Researcher: How does a binder cover exposed hydrophobic strands while accommodating the charged side chains around them? That is the problem posed by this site on the DUF4488 domain-containing protein from Bacteroides caccae.

The target sequence is MNKNIKASLEGVWQICTHVEPLGYGKFDIQTGPYMKILSSDKNFFNIHLAITDERAVITAMGTYAQTSDCTYVEKIFKSRTDPELTGADSKLKFEFISENLLQISYQLPGRSLPSKEIWVRVIQPNLKQPELFPQTL

The starting minibinder, 76 residues long, is MKEEIKKIAEEPIKKLKEKGLIDLAFFIDFLANSDDFTYEEVIFGFKMALFAAKNSNDEKFIKVAESLLKRLKKLK

Backbone model:
């Protein structure tokens, strides 16, 4: 139970590919090429950092609203990865592992297990930016 | 409308890249040059770029994002 953690969903988040507790409230974190922006205006953006194309690709966008201490909803205006979700609401469970470490879970239609993701709050957008513009262009 | 958006974004993207503000340039370049986005979706994305800029406290990033959003709103 992490109800004592006073944290906001608002922020710039980067997907974690590895999170290992080190003890004493510290974590070893490795990040991946996805960002999620949850703005103060209650808008959201999901972004894929397409290193080979030297571009950031917006994969989904819409609004979000926290609906309880452990749930929020994304109202999807547009989804490039799942176009059938355009106009739909995505209900998500969340838990703050720490102030800057957010676990999100959700159930996709047709899947037997919920999907789980861990996101770390970043100060700079694109901390792992592809400064590596694609060399093959 | 799309050509107008591309036109407005062209010089700022170039200047951002020249100044080493690649994150913002990347973001704006995709929004302005994708065929998939309407004017409203581009405005929505630029608001998100402004939020990210404010989150970073990067004054150069903030000024460019504010200027672009203001100019795009005038197209309506």
């Amino acid at each position: 139970m992490n109800k004592n953690i006073k944290a906001s969903l608002e922020g710039v988040w980067q997907i974690c590919t590895h999170v290992e507790p080190l003890g004493y409230g510290k974590f070893d974190i490795q990040t991946g090429p996805y960002m999620k922006i949850l703005s103060s205006d209650k808008n959201f953006f999901n972004i894929h950092l397409a290193i080979t194309d030297e571009r950031a690709v917006i994969t989904a966008m819409g609004t979000y609203a926290q609906t309880s201490d452990c749930t929020y909803v994304e109202k999807i205006f547009k989804s490039r990865t799942d176009p059938e979700l355009t106009g739909a609401d995505s209900k998500l469970k969340f838990e703050f592992i720490s102030e800057n470490l957010l676990q999100i879970s959700y159930q996709l239609p047709g899947r037997s297990l919920p999907s789980k993701e861990i996101w770390v709050r970043v100060i700079q957008p694109n901390l792992k930016q592809p400064e590596l513009f694609p060399q093959t262009l | 409308m799309k050509e107008e958006i591309k036109k407005i974004a062209e010089e700022p993207i170039k200047k951002l890249k020249e100044k080493g503000l690649i994150d913002l340039a990347f973001f704006i370049d995709f929004l302005a040059n994708s065929d998939d986005f309407t004017y409203e979706e581009v405005i929505f994305g630029f608001k998100m770029a402004l939020f990210a800029a404010k989150n970073s406290n990067d004054e150069k990033f903030i000024k460019v994002a504010e200027s672009l959003l203001k100019r795009l709103k005038k197209l309506k």

Modeller: All structures and binding effects here are computed, with no experimental measurement behind them. Each variant changes the binder and is compared with the current lead, initially the starting design.

Researcher: What happens with asparagine in place of Phe27 and aspartate in place of Phe44?

Modeller: The calculation disfavors the pair. Phe27, on helix 2, rests on target Phe45, Ile47 and Ile58, while Phe44, on helix 3, meets target Phe45, Met61 and Phe77. The variant cannot be placed reliably, but small polar groups probably suit this oily surface poorly.

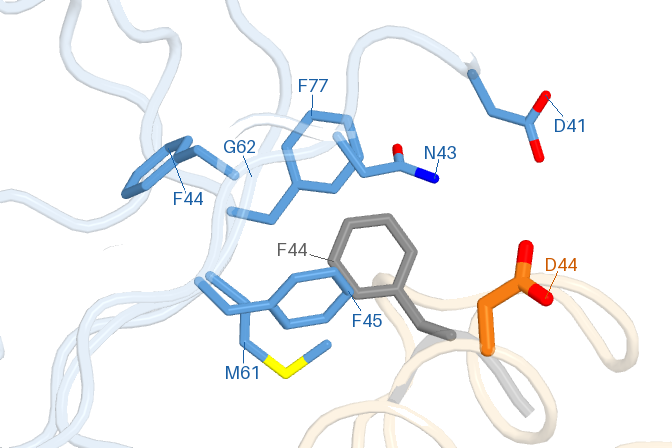
Aspartate (orange) in place of Phe44 (gray), with target residues including Phe45, Met61 and Phe77 in blue. Each close-up shows one of several predicted models, with close polar atoms joined by dashes; only those that persist from model to model count as bonds in the text.

Researcher: And tyrosine in place of Phe30, with serine in place of Asp36?

Modeller: That is predicted to destabilize the complex. Phe30, on helix 2, covers target Ala56, Val57 and Ile58, and loop residue Asp36 forms a salt bridge with target Arg80. The new pose is uncertain; burying a hydroxyl or losing the charge could be responsible.

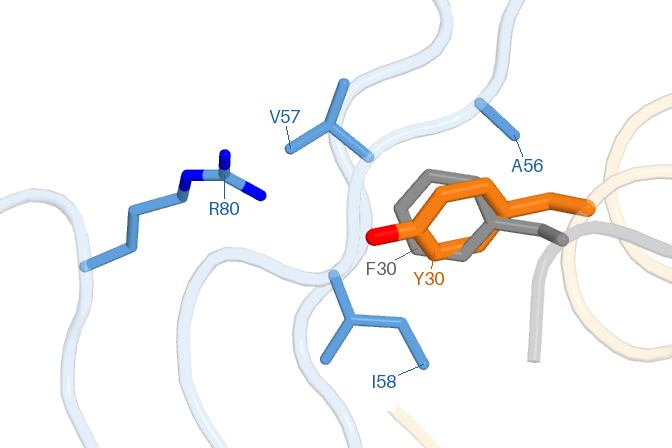
Tyrosine in place of Phe30, beside target Ala56, Val57 and Ile58.

Researcher: What about leucine in place of Phe26 and glycine in place of Phe61?

Modeller: This variant is disfavored by the calculation, with no dependable geometry. Leucine offers less surface than the helix 2 ring lying against target Glu54 and Arg55. Phe61 has no lasting target contact, but glycine there might loosen helix 4.

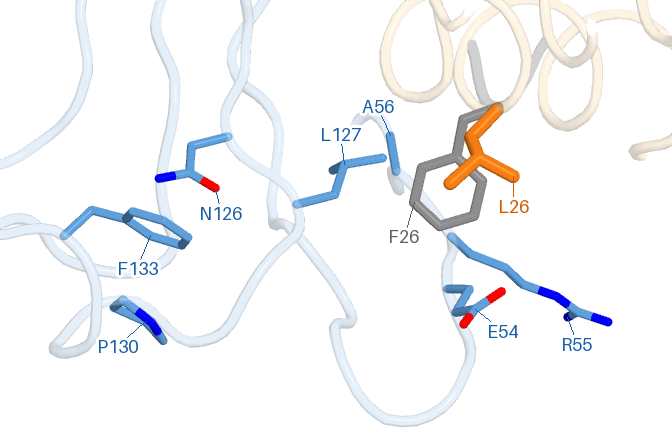
Leucine in place of Phe26, near target Glu54 and Arg55.

Researcher: Arginine in place of Met48, with methionine in place of Phe51?

Modeller: The prediction is a destabilized complex. Both original helix 3 residues press against target Ile37 and Ser39, and Phe51 also covers target Gly11 and Val12. The new contacts are unresolved, but adding a charge and removing a ring plausibly spoils that fit.

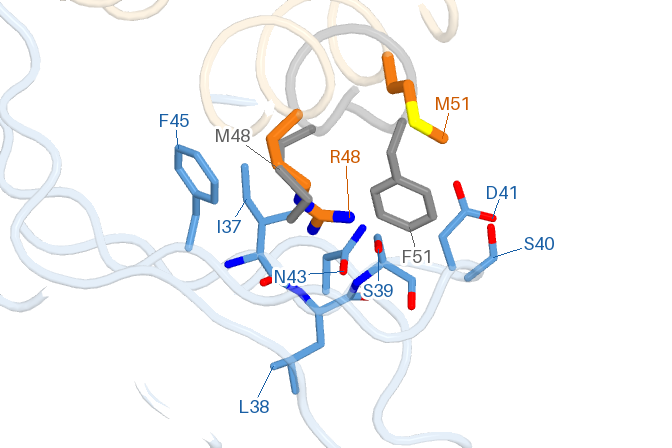
Arginine in place of Met48 and methionine in place of Phe51, overlaid on the earlier pose near target Ile37 and Ser39.

Researcher: How do methionine in place of Phe30 and glutamine in place of Gly45 fare?

Modeller: They are strongly disfavored by the calculation. Gly45, on helix 3, just grazes target Phe45, so glutamine may not fit, while methionine gives up the flat ring at position 30. Without a trustworthy pose, both explanations are tentative.

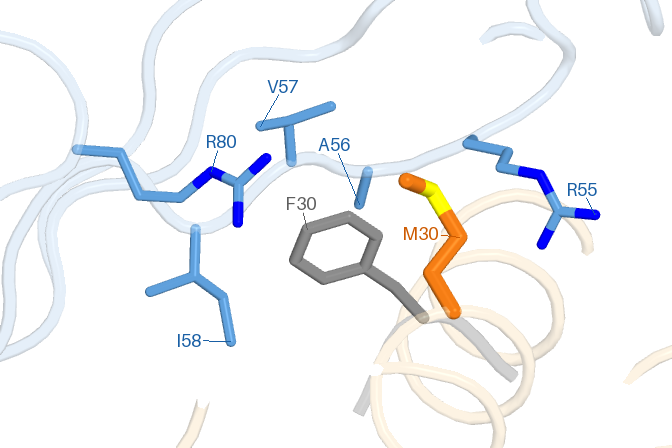
Methionine in place of Phe30, overlaid on the earlier pose beside target Ala56, Val57 and Ile58.

Researcher: Serine in place of Asp29 and asparagine in place of Asp36?

Modeller: Together they are predicted to destabilize the complex, and their placement is unclear. Asp29, on helix 2, has no regular target partner. Neutral asparagine cannot keep the salt bridge from position 36 to target Arg80, which may be the cost.

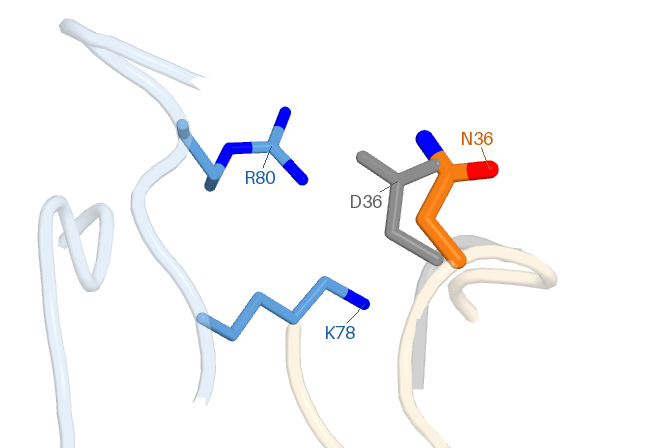
Asparagine in place of Asp36, overlaid on the earlier pose near target Lys78 and Arg80.

Researcher: What of tyrosine in place of Phe26 and serine in place of Asn55?

Modeller: The calculation disfavors them and settles on no clear arrangement. Asn55, on helix 3, hydrogen-bonds to the backbone of target Val122 and Ile123, which serine may be too short to reach. The tyrosine's share cannot be separated out.

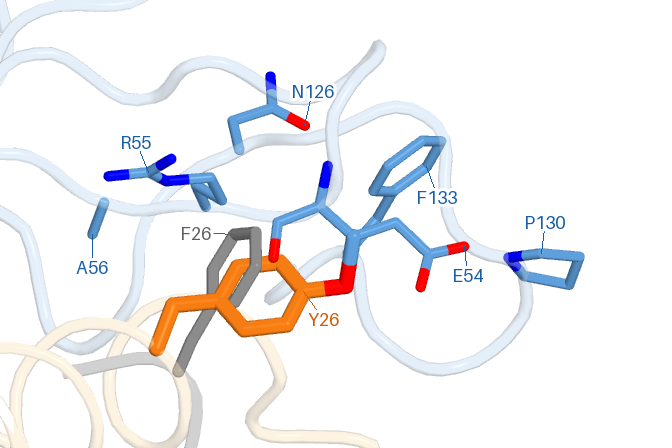
Tyrosine in place of Phe26, near target Glu54, Arg55 and Ala56.

Researcher: Proline in place of Asp23, with tyrosine in place of Asp36?

Modeller: This pair is favored by the calculation and becomes the current lead. On helix 2, position 23 trades contact with target Asn126 for target Pro125. Tyr36 loses the salt bridge but keeps its backbone hydrogen bond to target Lys78, lies against target Lys78 and Arg80, and hydrogen-bonds to the backbone of target Ser79 and Arg80. Those additions may repay the lost charge.

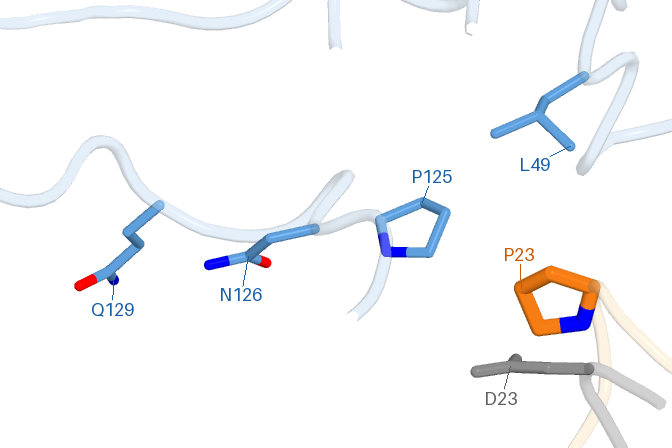
Proline in place of Asp23, near target Pro125 and Asn126.

Researcher: And tyrosine in place of Phe26, with glutamate in place of Phe37?

Modeller: They are predicted to stabilize the complex greatly, and both are carried forward. The binder shifts, and position 26 leaves the patch around target Glu54 for target Leu127 and Lys128. Loop position 37 exchanges packing against target Ile58 and Met61 for salt bridges to target Lys78 and Arg80. Charge pairing is a plausible reason, though the tyrosine may also help in this pose.

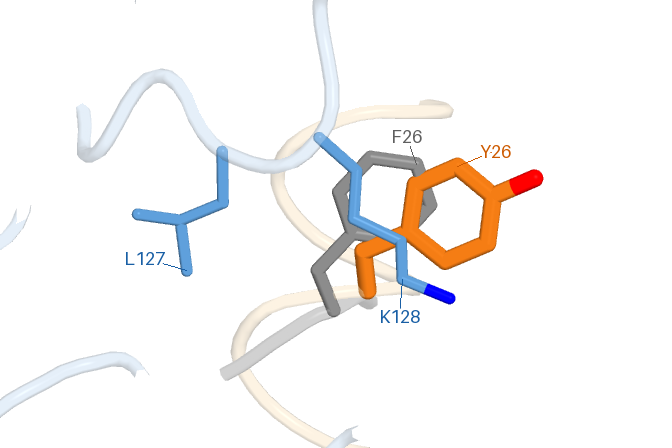
Tyrosine in place of Phe26, near target Leu127 and Lys128, with the old binder overlaid on the new pose.

Researcher: Lysine in place of Phe30 and isoleucine in place of Ser34?

Modeller: Predicted stability is essentially unchanged, so the current lead stays. Lys30 retains the ring's contacts with target Leu49 and Glu54 and hydrogen-bonds to the backbone of target Ala50. In the loop, Ile34 loses serine's hydrogen bond to target Ala56 but reaches target Ile58. Gains and losses appear to cancel.

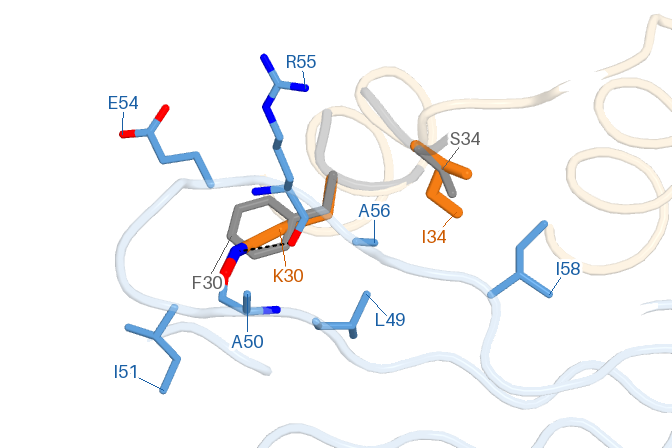
Lysine in place of Phe30 and isoleucine in place of Ser34, with target Leu49, Glu54, Ala56 and Ile58.

Researcher: What about tyrosine in place of Phe30 and glutamine in place of Glu37?

Modeller: The calculation strongly disfavors this variant. Gln37 only brushes target Ile58 and Lys78, forfeiting both salt bridges. Tyr30 leaves target Leu49 and Ile51 for target Val57 and Ile58, and loses a backbone hydrogen bond with target Ala56. Either change could account for the drop.

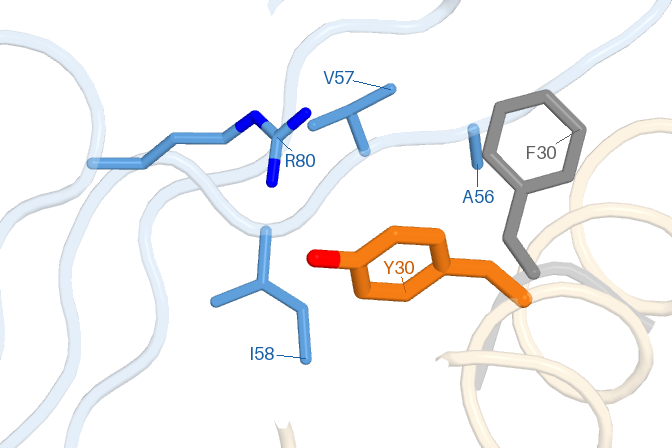
Tyrosine in place of Phe30, near target Ala56, Val57 and Ile58, with the old binder overlaid on the new pose.

Researcher: Phenylalanine in place of Leu24, with lysine in place of Asp29?

Modeller: These helix 2 changes are predicted to stabilize the complex, and they join the current lead. Unlike the unengaged aspartate, Lys29 rests against target Glu54 and forms a salt bridge with it. Phe24 keeps leucine's contact with target Gln124 but loses target Pro125. The new charge pair may explain the gain, though it is not isolated.

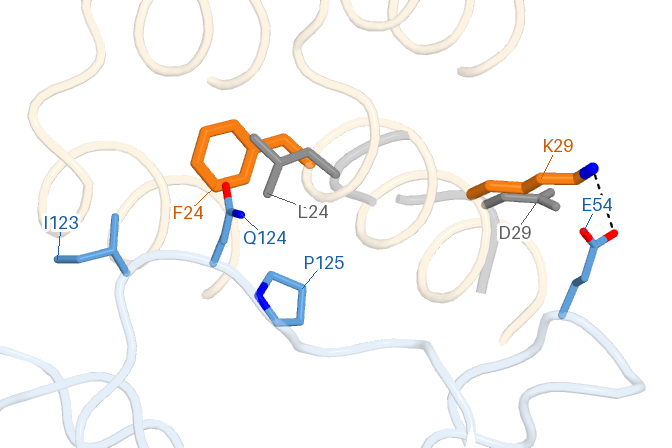
Phenylalanine in place of Leu24 and lysine in place of Asp29, with target Glu54 and Gln124.

Researcher: Phenylalanine in place of Leu31 and tryptophan in place of Ser34?

Modeller: A large destabilization is predicted. Position 31, on helix 2, keeps target Phe45 and adds target Ile47. Trp34 covers target Phe45, Ala56 and Ile58 but sacrifices serine's hydrogen bond. Meanwhile, binder Tyr36 and Glu41 lose target Ile58 and Met61 respectively, suggesting that the added bulk displaces its neighbours.

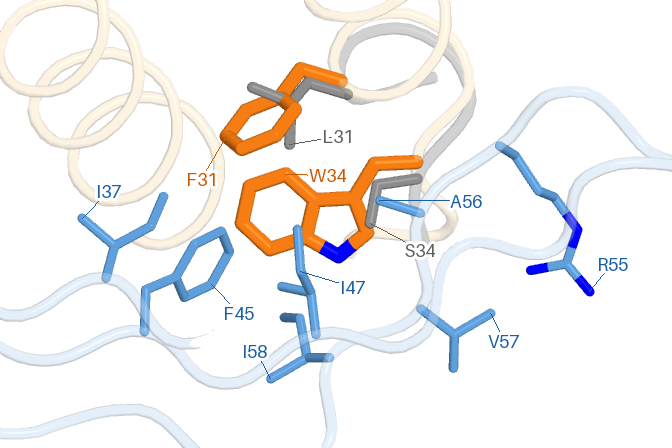
Phenylalanine in place of Leu31 and tryptophan in place of Ser34, with target Phe45, Ile47, Ala56 and Ile58.

Researcher: And phenylalanine in place of both Asp35 and Tyr36?

Modeller: The calculation has no real preference, and neither change is kept. In the loop, Phe35 still leans on target Arg80 but lacks aspartate's salt bridge and hydrogen bonds. Phe36 touches target Ile58, as tyrosine now does. The contacts do not explain why those polar losses cost so little.

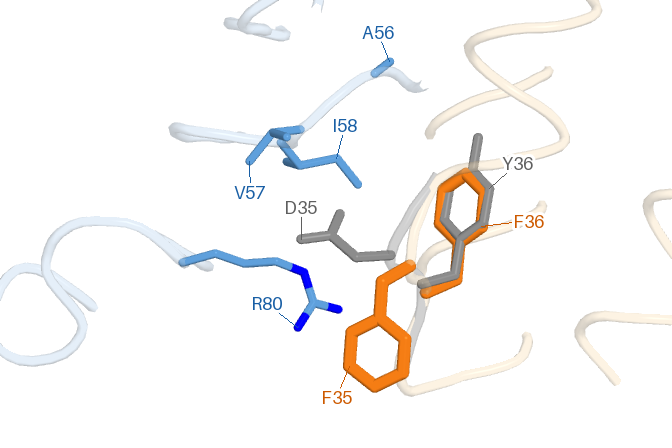
Phenylalanine in place of Asp35 and Tyr36, near target Ile58 and Arg80.

Researcher: Proline in place of Phe27, with aspartate in place of Ser34?

Modeller: That is heavily disfavored by the calculation. Position 27 loses target Met35 and Pro125, position 34 loses its hydrogen bond to target Ala56, and neither finds a lasting partner. Proline may also distort helix 2.

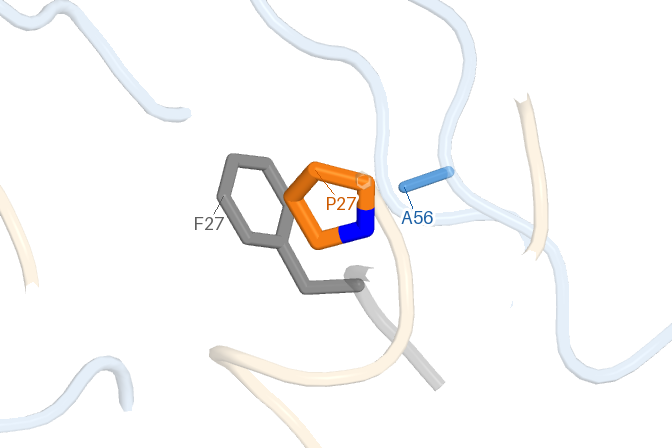
Proline in place of Phe27, with target Ala56 and the old binder overlaid on the new pose.

Researcher: Phenylalanine in place of Glu37 and alanine in place of Gly45?

Modeller: They are predicted to destabilize the complex sharply. Phe37 packs against target Ile58, Met61 and Lys78 at the expense of both salt bridges, while Ala45 presses on target Phe45, which glycine only skims. Lost charge pairing, crowding or both may be responsible.

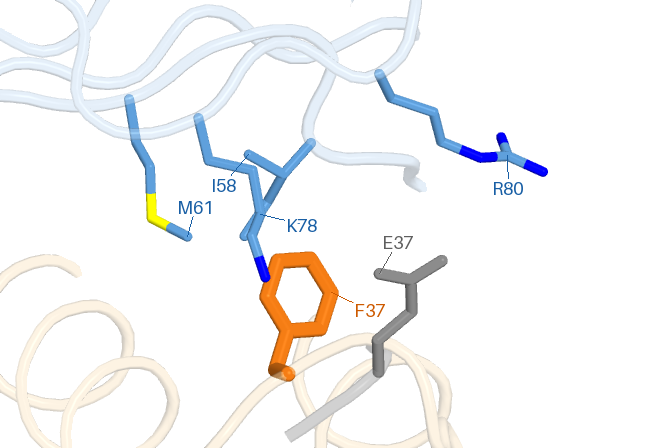
Phenylalanine in place of Glu37, with target Ile58, Met61, Lys78 and Arg80.

Researcher: Which design ranks highest overall?

Modeller: The one carrying Pro23, Phe24, Tyr26, Lys29, Tyr36 and Glu37, which the calculation strongly favors over the start and models with a confident interface.

Its sequence is MKEEIKKIAEEPIKKLKEKGLIPFAYFIKFLANSDYETYEEVIFGFKMALFAAKNSNDEKFIKVAESLLKRLKKLK

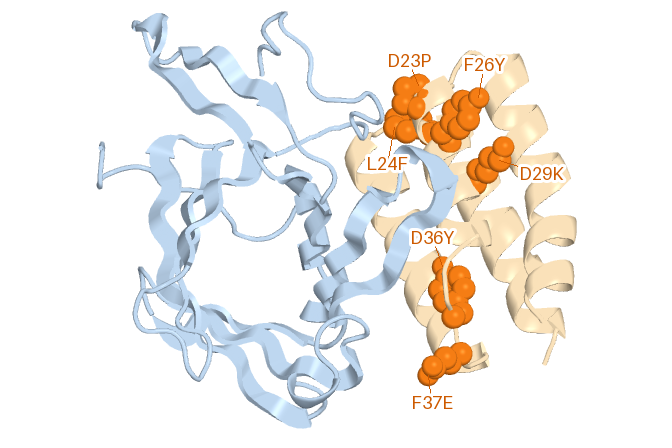
The final complex, with the target pale blue, the binder pale orange and side chains that differ from the start as orange spheres.

Researcher: What does this target want from a binder?

Modeller: The predictions favor a hydrophobic centre with complementary charges around it, although paired changes leave individual contributions uncertain. Binder Phe44, Met48 and Phe51 cover the strands around target Ile37, Phe45 and Met61, while binder Phe27 and Phe30 extend the packing. At the edges, they favor an acid at binder position 37 facing target Lys78 and Arg80, a base at 29 facing target Glu54, and binder Asn55 bonding to the target backbone. Position 36 suits an aromatic ring, and lysine at 30 is tolerated alongside isoleucine at 34.

The disfavored variants suggest avoiding polar or charged groups at binder positions 27, 44 and 48, proline at 27, tyrosine or methionine at 30, large rings at 31 and 34 together, and anything bigger than glycine at 45.